Substitutions in a minibinder against an Endozoicomonas high-potential iron-sulfur protein

The starting design is an 86-residue helical minibinder that rests its second and third helices against a high-potential iron-sulfur protein from Endozoicomonas, mostly on that protein's loops. All structures and binding outcomes here are computed, and none has been tested at the bench.

The target sequence is: MDRRRFMQLGLACGLIPLVSLDSKAAPAPTGEVQEDEPQAQGLNYVKKASDASKNSKYVAGSTCQNCMFFQADKNNGCTLFGGRKVEEGGWCVAWAPKPK

The starting binder is: SLRARLRVLDEIEAEFARESPPISDEELSPMQRMIARLIARKLAENAERYSLEEFGAIVRHHGEALPPIRFAIVRGTRREIRARLQ

Along helix 2, the binder's M31 and I35 meet the target's helical Q39 and L43, and the following turns cross the target's L80, F69 and M68 to reach P99. Helix 3 and its flanking loops follow the target from V93 to P99, with hydrogen bonds to its backbone. Each variant is made from, and compared with, the best design so far, which I call the incumbent.

The first variant is I39L/Y50W. The binder's I39 packs against the target's F69, while Y50, in the loop after helix 2, lies against the target's M68, P97, K98 and P99 and hydrogen-bonds to the P97 backbone. The variant shows far poorer predicted binding. The model cannot place it reliably. Tryptophan is bulkier and lacks the hydroxyl, and leucine branches differently from isoleucine, so either could spoil the fit.

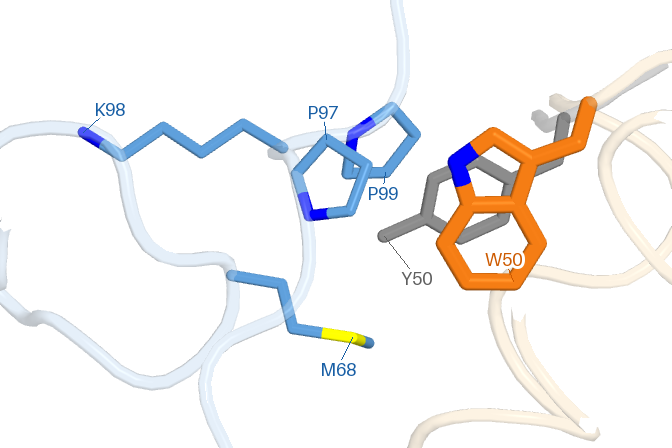
Y50W beside the target's M68, P97, K98 and P99, with the old side chain gray, the new one orange and target residues blue. Throughout, dashed lines are the polar contacts of just the one model drawn; some don't hold up in repeat predictions, and the text doesn't count them.

L38A/K42Y changes two helix 2 residues: L38 rests on the target's L80, and K42 on its M68, F69 and T79. This binder should bind much less avidly than the incumbent. A38 only grazes the target. Y42 keeps M68 and F69 and hydrogen-bonds to the M68 backbone, but the binder's Y50 comes away from M68 and P97. The new ring may crowd this region, though the alanine could also contribute.

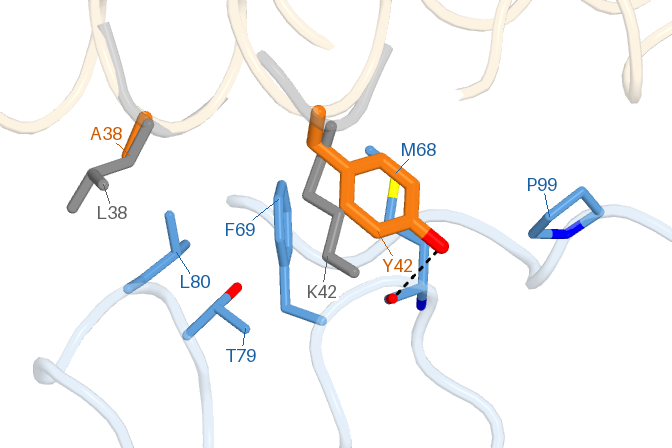
K42Y and L38A with the target's M68, F69, T79, L80 and P99.

P22E/Y50L pairs a loop proline that has no lasting target contact with the tyrosine lying along the target's P97 to P99. The prediction is a worse binder. E22 stays clear of the target too, while L50 keeps M68 and P99 but loses P97, K98 and the hydrogen bond. Leucine probably supplies only part of what tyrosine does, although an effect of P22E on the fold cannot be excluded.

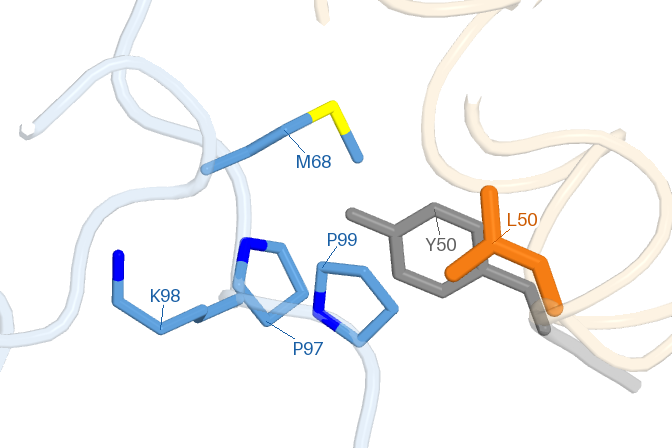
Y50L with the target's M68, P97, K98 and P99.

K42E/Y50A replaces both binder residues that flank L43 on the target's M68, the lysine also covering F69 and the tyrosine P97 to P99. The variant shows much poorer computed binding, and no dependable pose emerges. Reversing a charge and removing a ring could each be costly, and I cannot separate them here.

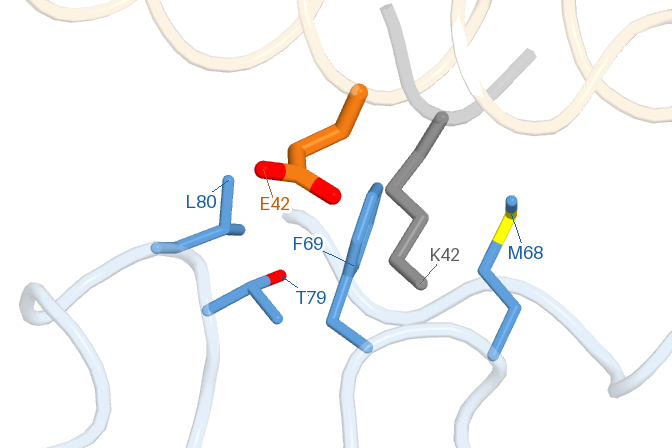
K42E with the target's M68, F69, T79 and L80.

R49Y alters the end of helix 2, where the arginine leans on the target's P99 and hydrogen-bonds to the K100 backbone. This binder should bind about as avidly as the incumbent, which stays. Y49 keeps the P99 contact without the hydrogen bond, suggesting that this bond to the target's last residue is worth little, or that the ring compensates.

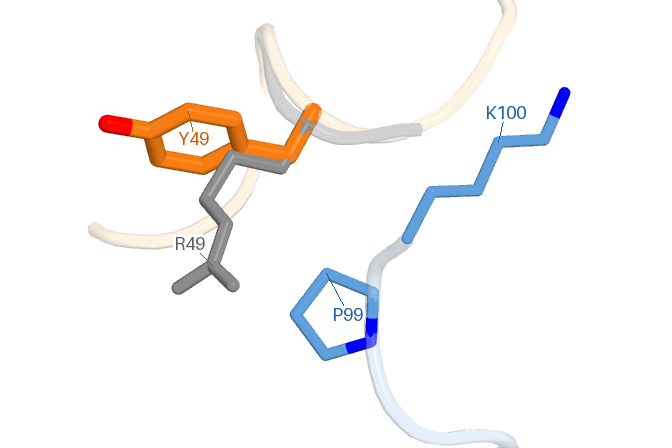
R49Y with the target's P99 and K100.

Y50D changes only the tyrosine that spans the target's M68 and P97 to P99. The model gives a far worse binder, without a trustworthy pose. A short, charged aspartate is presumably a poor partner for methionine and proline, and this time the loss belongs to position 50 alone.

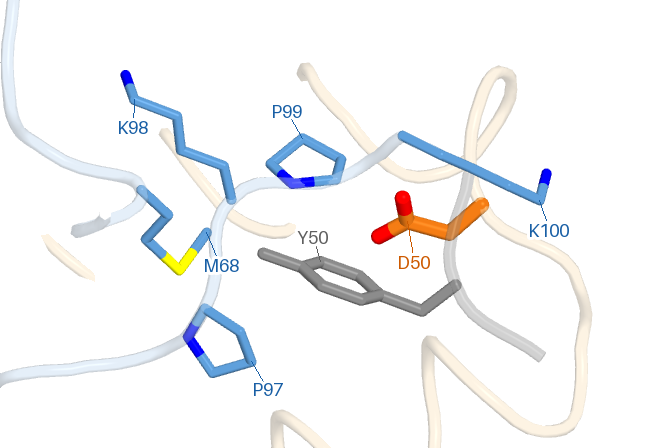
Y50D with the target's M68 and P97 to K100.

I58V removes one carbon from a helix 3 residue that sits on the target's P97. The variant shows poorer predicted binding. Valine still reaches P97, but the binder's H62 loses the target's F69, so the extra bulk of isoleucine may help seat the helix.

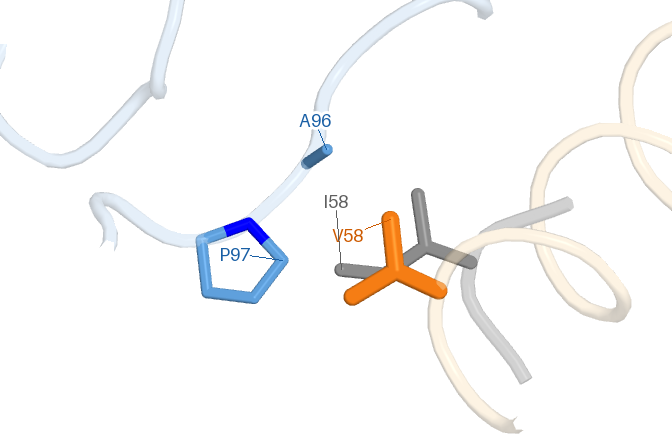
I58V with the target's A96 and P97.

A65K lengthens a small helix 3 side chain tucked against the target's K57 and V93. This binder should bind far less avidly than the incumbent. K65 keeps both contacts and hydrogen-bonds to the K57 backbone, and the binder's L66 picks up A94, but H62 again leaves F69. A long, positive side chain beside a target lysine may displace the helix, at a cost the new contacts do not repay.

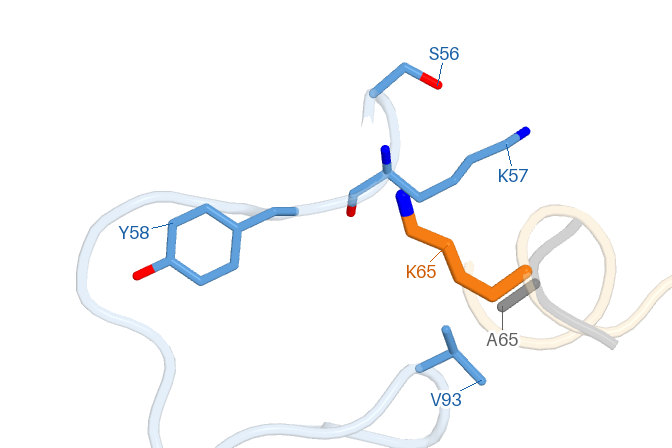
A65K with the target's S56, K57, Y58 and V93.

L38Q puts a polar amide where the binder's leucine rests on the target's L80. The prediction is a better binder, and it becomes the incumbent. Q38 merely brushes the target's F69, T79 and L80, so the contacts do not explain the gain. Perhaps this spot is exposed enough to suit a polar group.

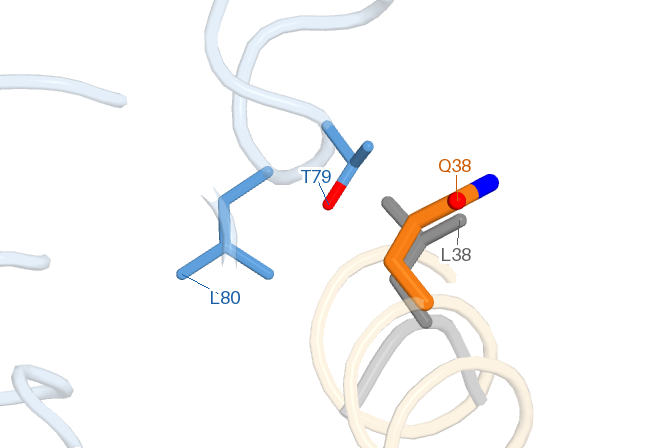
L38Q with the target's T79 and L80.

H61Q, made with Q38 now in place, replaces a helix 3 histidine that hydrogen-bonds to the backbone of the target's V93 and W95. The variant shows far poorer predicted binding and cannot be placed with confidence. Glutamine can form hydrogen bonds too, so the likely problem is where it positions its polar atoms.

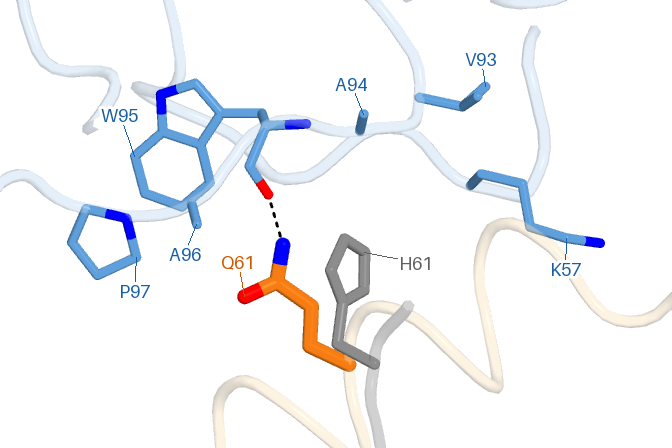
H61Q with the target's K57 and V93 to P97.

Y50H offers a smaller aromatic ring in place of the tyrosine against the target's M68 and P97 to P99. This binder should bind much less avidly than the incumbent. H50 retains only P99, and the binder's R49 loses its hydrogen bond to K100. Histidine seems too short and polar to cover this surface and reach the P97 backbone.

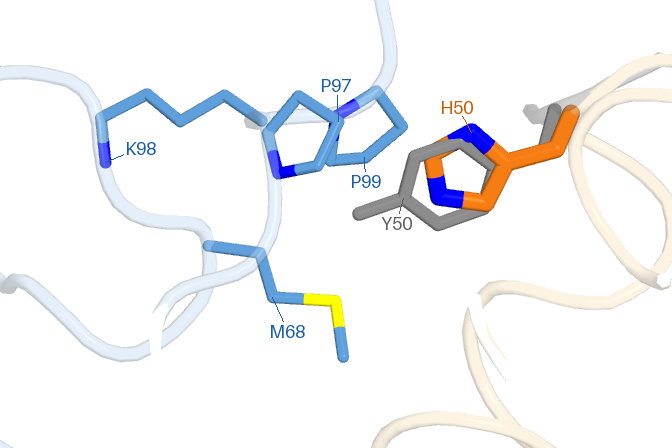
Y50H with the target's M68, P97, K98 and P99.

L66Q changes the leucine just past helix 3, which packs on the target's L43 and V93. The model gives a far worse binder. Q66 keeps only V93. The binder's H62 also loses F69 and its hydrogen bond to A94, and A65 loses V93. Leucine in this hydrophobic patch apparently holds the end of the helix down.

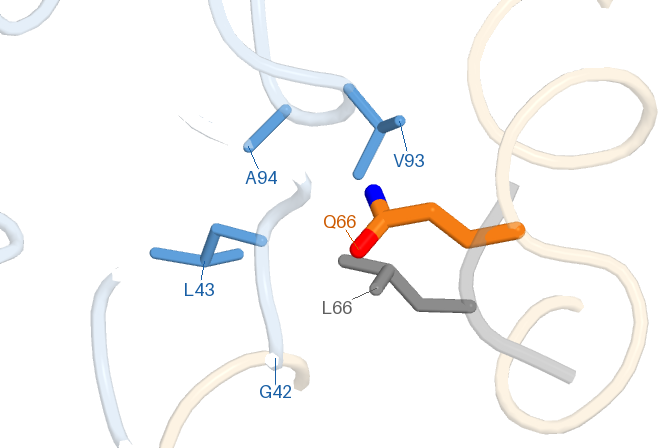
L66Q with the target's G42, L43, V93 and A94.

L43R/L66A combines a change to the binder's own L43, which touches the target's M68, with a truncation of the leucine on the target's L43 and V93. The variant shows much poorer computed binding, with no reliable pose. Both substitutions give up a leucine in a nonpolar contact, and either might be enough.

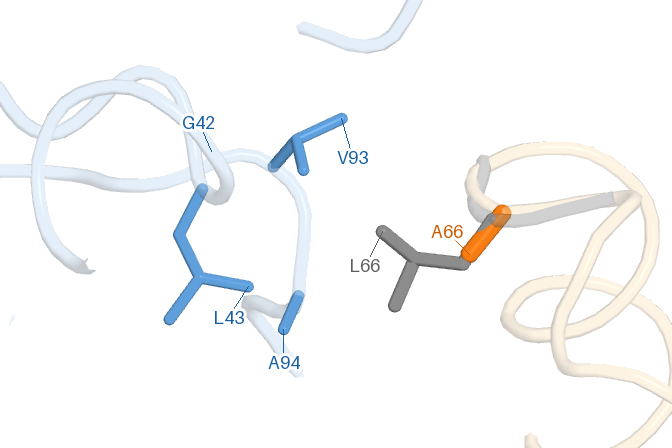
L66A, laid onto the earlier design's pose, with the target's G42, L43, V93 and A94.

M34S shortens a helix 2 methionine that only skims the target's Q39. This binder should bind about as avidly as the incumbent, so the substitution is not kept. S34 makes no lasting contact, while the binder's I35 now meets Q39. Position 34 looks peripheral.

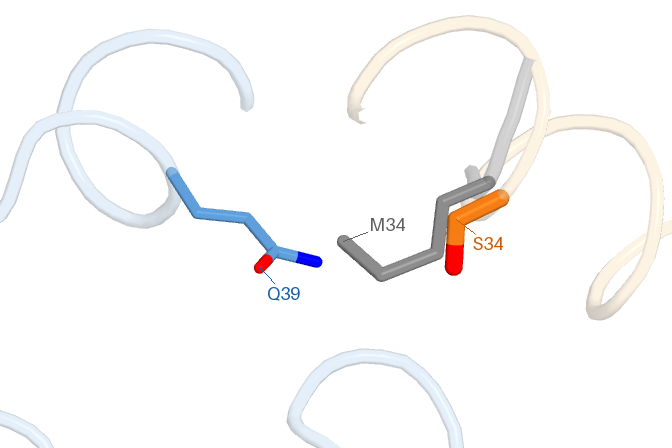
M34S with the target's Q39.

K42I exchanges the lysine lying across the target's M68 and F69 for a branched hydrophobic residue. The prediction is a far worse binder. I42 touches the same residues, and the binder's Y50 slips off P97, which hardly explains so large a loss. Lysine's slender, flexible chain or its charge may matter more than added hydrophobicity.

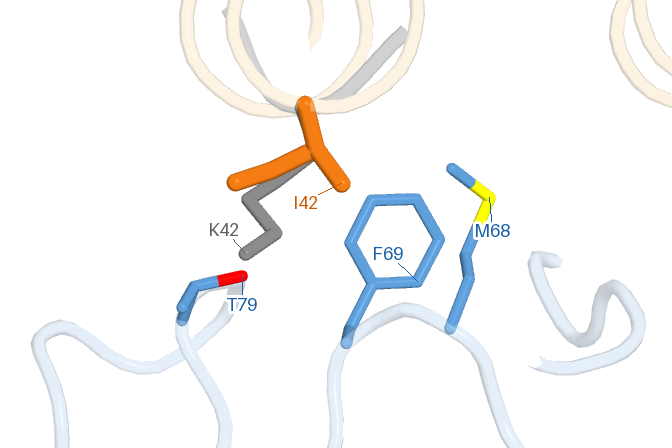
K42I with the target's M68, F69 and T79.

F16W/H61R changes a helix 1 phenylalanine with no steady target contact and the histidine bonded to the target's V93 and W95 backbone. The variant shows better predicted binding, and both substitutions go forward. W16 remains off the interface. R61 hydrogen-bonds to the backbone of K57 and W95 and packs against W95. Its long reach and guanidinium group could achieve what glutamine cannot, but W16 may help through the fold, so the credit stays shared.

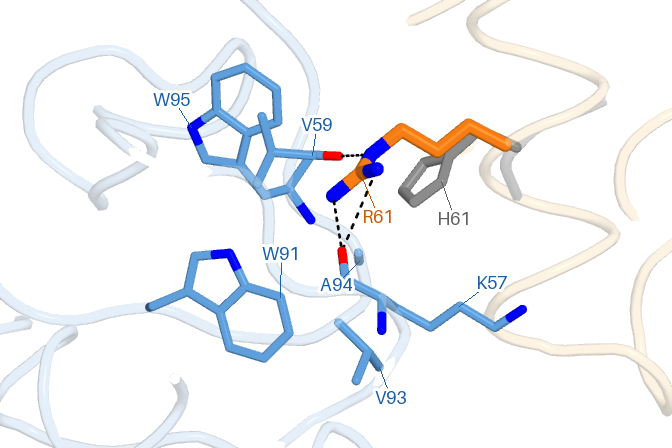
H61R with the target's K57, V59, W91, V93, A94 and W95.

L43K places a charge where the binder's leucine packs against the target's M68. This binder should bind less avidly than the incumbent. K43 scarcely reaches M68, and the binder's Y50 loses P97. The methionine probably prefers a nonpolar neighbor here, which also fits the variant containing L43R.

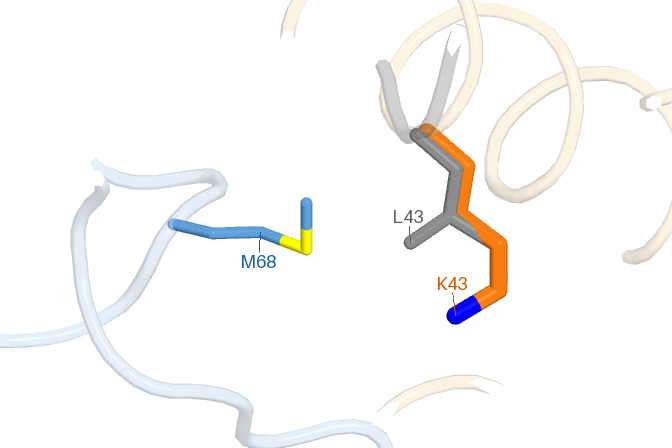
L43K with the target's M68.

R61H/E64D restores histidine in place of the arginine bridging the target's K57 and W95, and shortens a glutamate that lightly touches K57. The model gives a worse binder. H61 resumes its bonds to the V93 and W95 backbone without packing on W95, D64 still only grazes K57, and the binder's Q38 settles onto L80. Since W16 is still present, this supports a role for arginine, though the shorter acid could also be responsible.

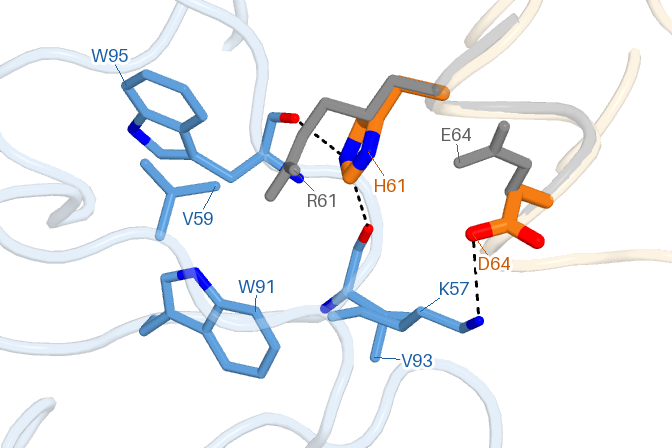
R61H and E64D with the target's K57, V59, W91, V93 and W95.

N46Y enlarges a helix 2 asparagine that touches the target's P99. The variant shows better predicted binding and becomes the incumbent. Y46 spans the target's M68 and P99, and the binder's I58 gains A96. Y50 gives up its packing on M68, P97 and K98, yet keeps P99 and the P97 hydrogen bond. The new ring seems to take over part of its job, so lost packing at Y50 need not be harmful in itself.

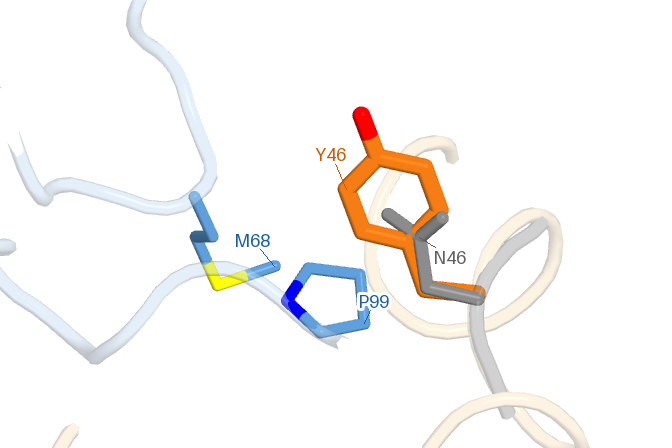
N46Y with the target's M68 and P99.

The best design overall carries F16W/L38Q/N46Y/H61R. It has a confidently modelled interface and is predicted to bind far better than the starting design.

Its sequence is: SLRARLRVLDEIEAEWARESPPISDEELSPMQRMIARQIARKLAEYAERYSLEEFGAIVRRHGEALPPIRFAIVRGTRREIRARLQ

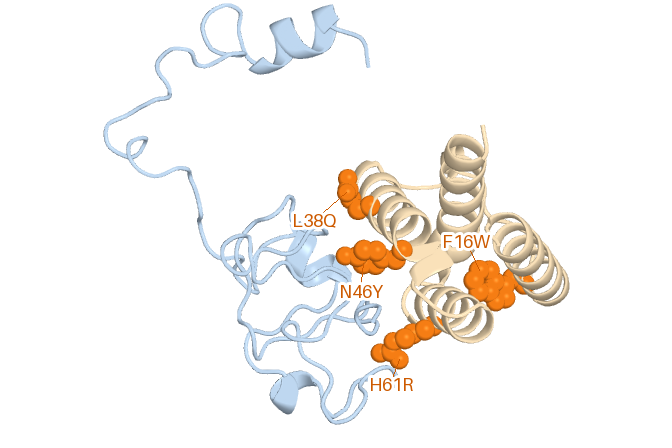
The final complex, with the target pale blue, the binder pale orange and the side chains that differ from the start as orange spheres.

Around the target's M68, F69 and P97 to P99, the predictions favor tyrosines at binder positions 46 and 50, the first for nonpolar cover and the second also for a backbone hydrogen bond. They favor lysine at 42, leucine at 43 and isoleucine at 58. Aspartate or histidine at 50, isoleucine at 42, lysine at 43 and valine at 58 are all best avoided.

Along the target's V93 to W95, the predictions favor precise backbone hydrogen bonding and a close fit. At binder position 61 that means arginine, which arrived together with W16, or histidine, rather than glutamine. R61 lies near the like charge of the target's K57, which the binder's E64 may offset through its salt bridge to that lysine. Position 65 does better with alanine than lysine, and 66 wants leucine against the target's L43 and V93. The binder's H62 is never substituted, but its contact with F69 disappears in several weaker variants and looks worth preserving.

The edges are more forgiving in the model: binder positions 34 and 49 each tolerate a very different side chain, and 38 favors glutamine over leucine. Elsewhere, an added hydrogen bond or a more hydrophobic residue is no assurance of better predicted binding, especially when it unseats neighboring contacts.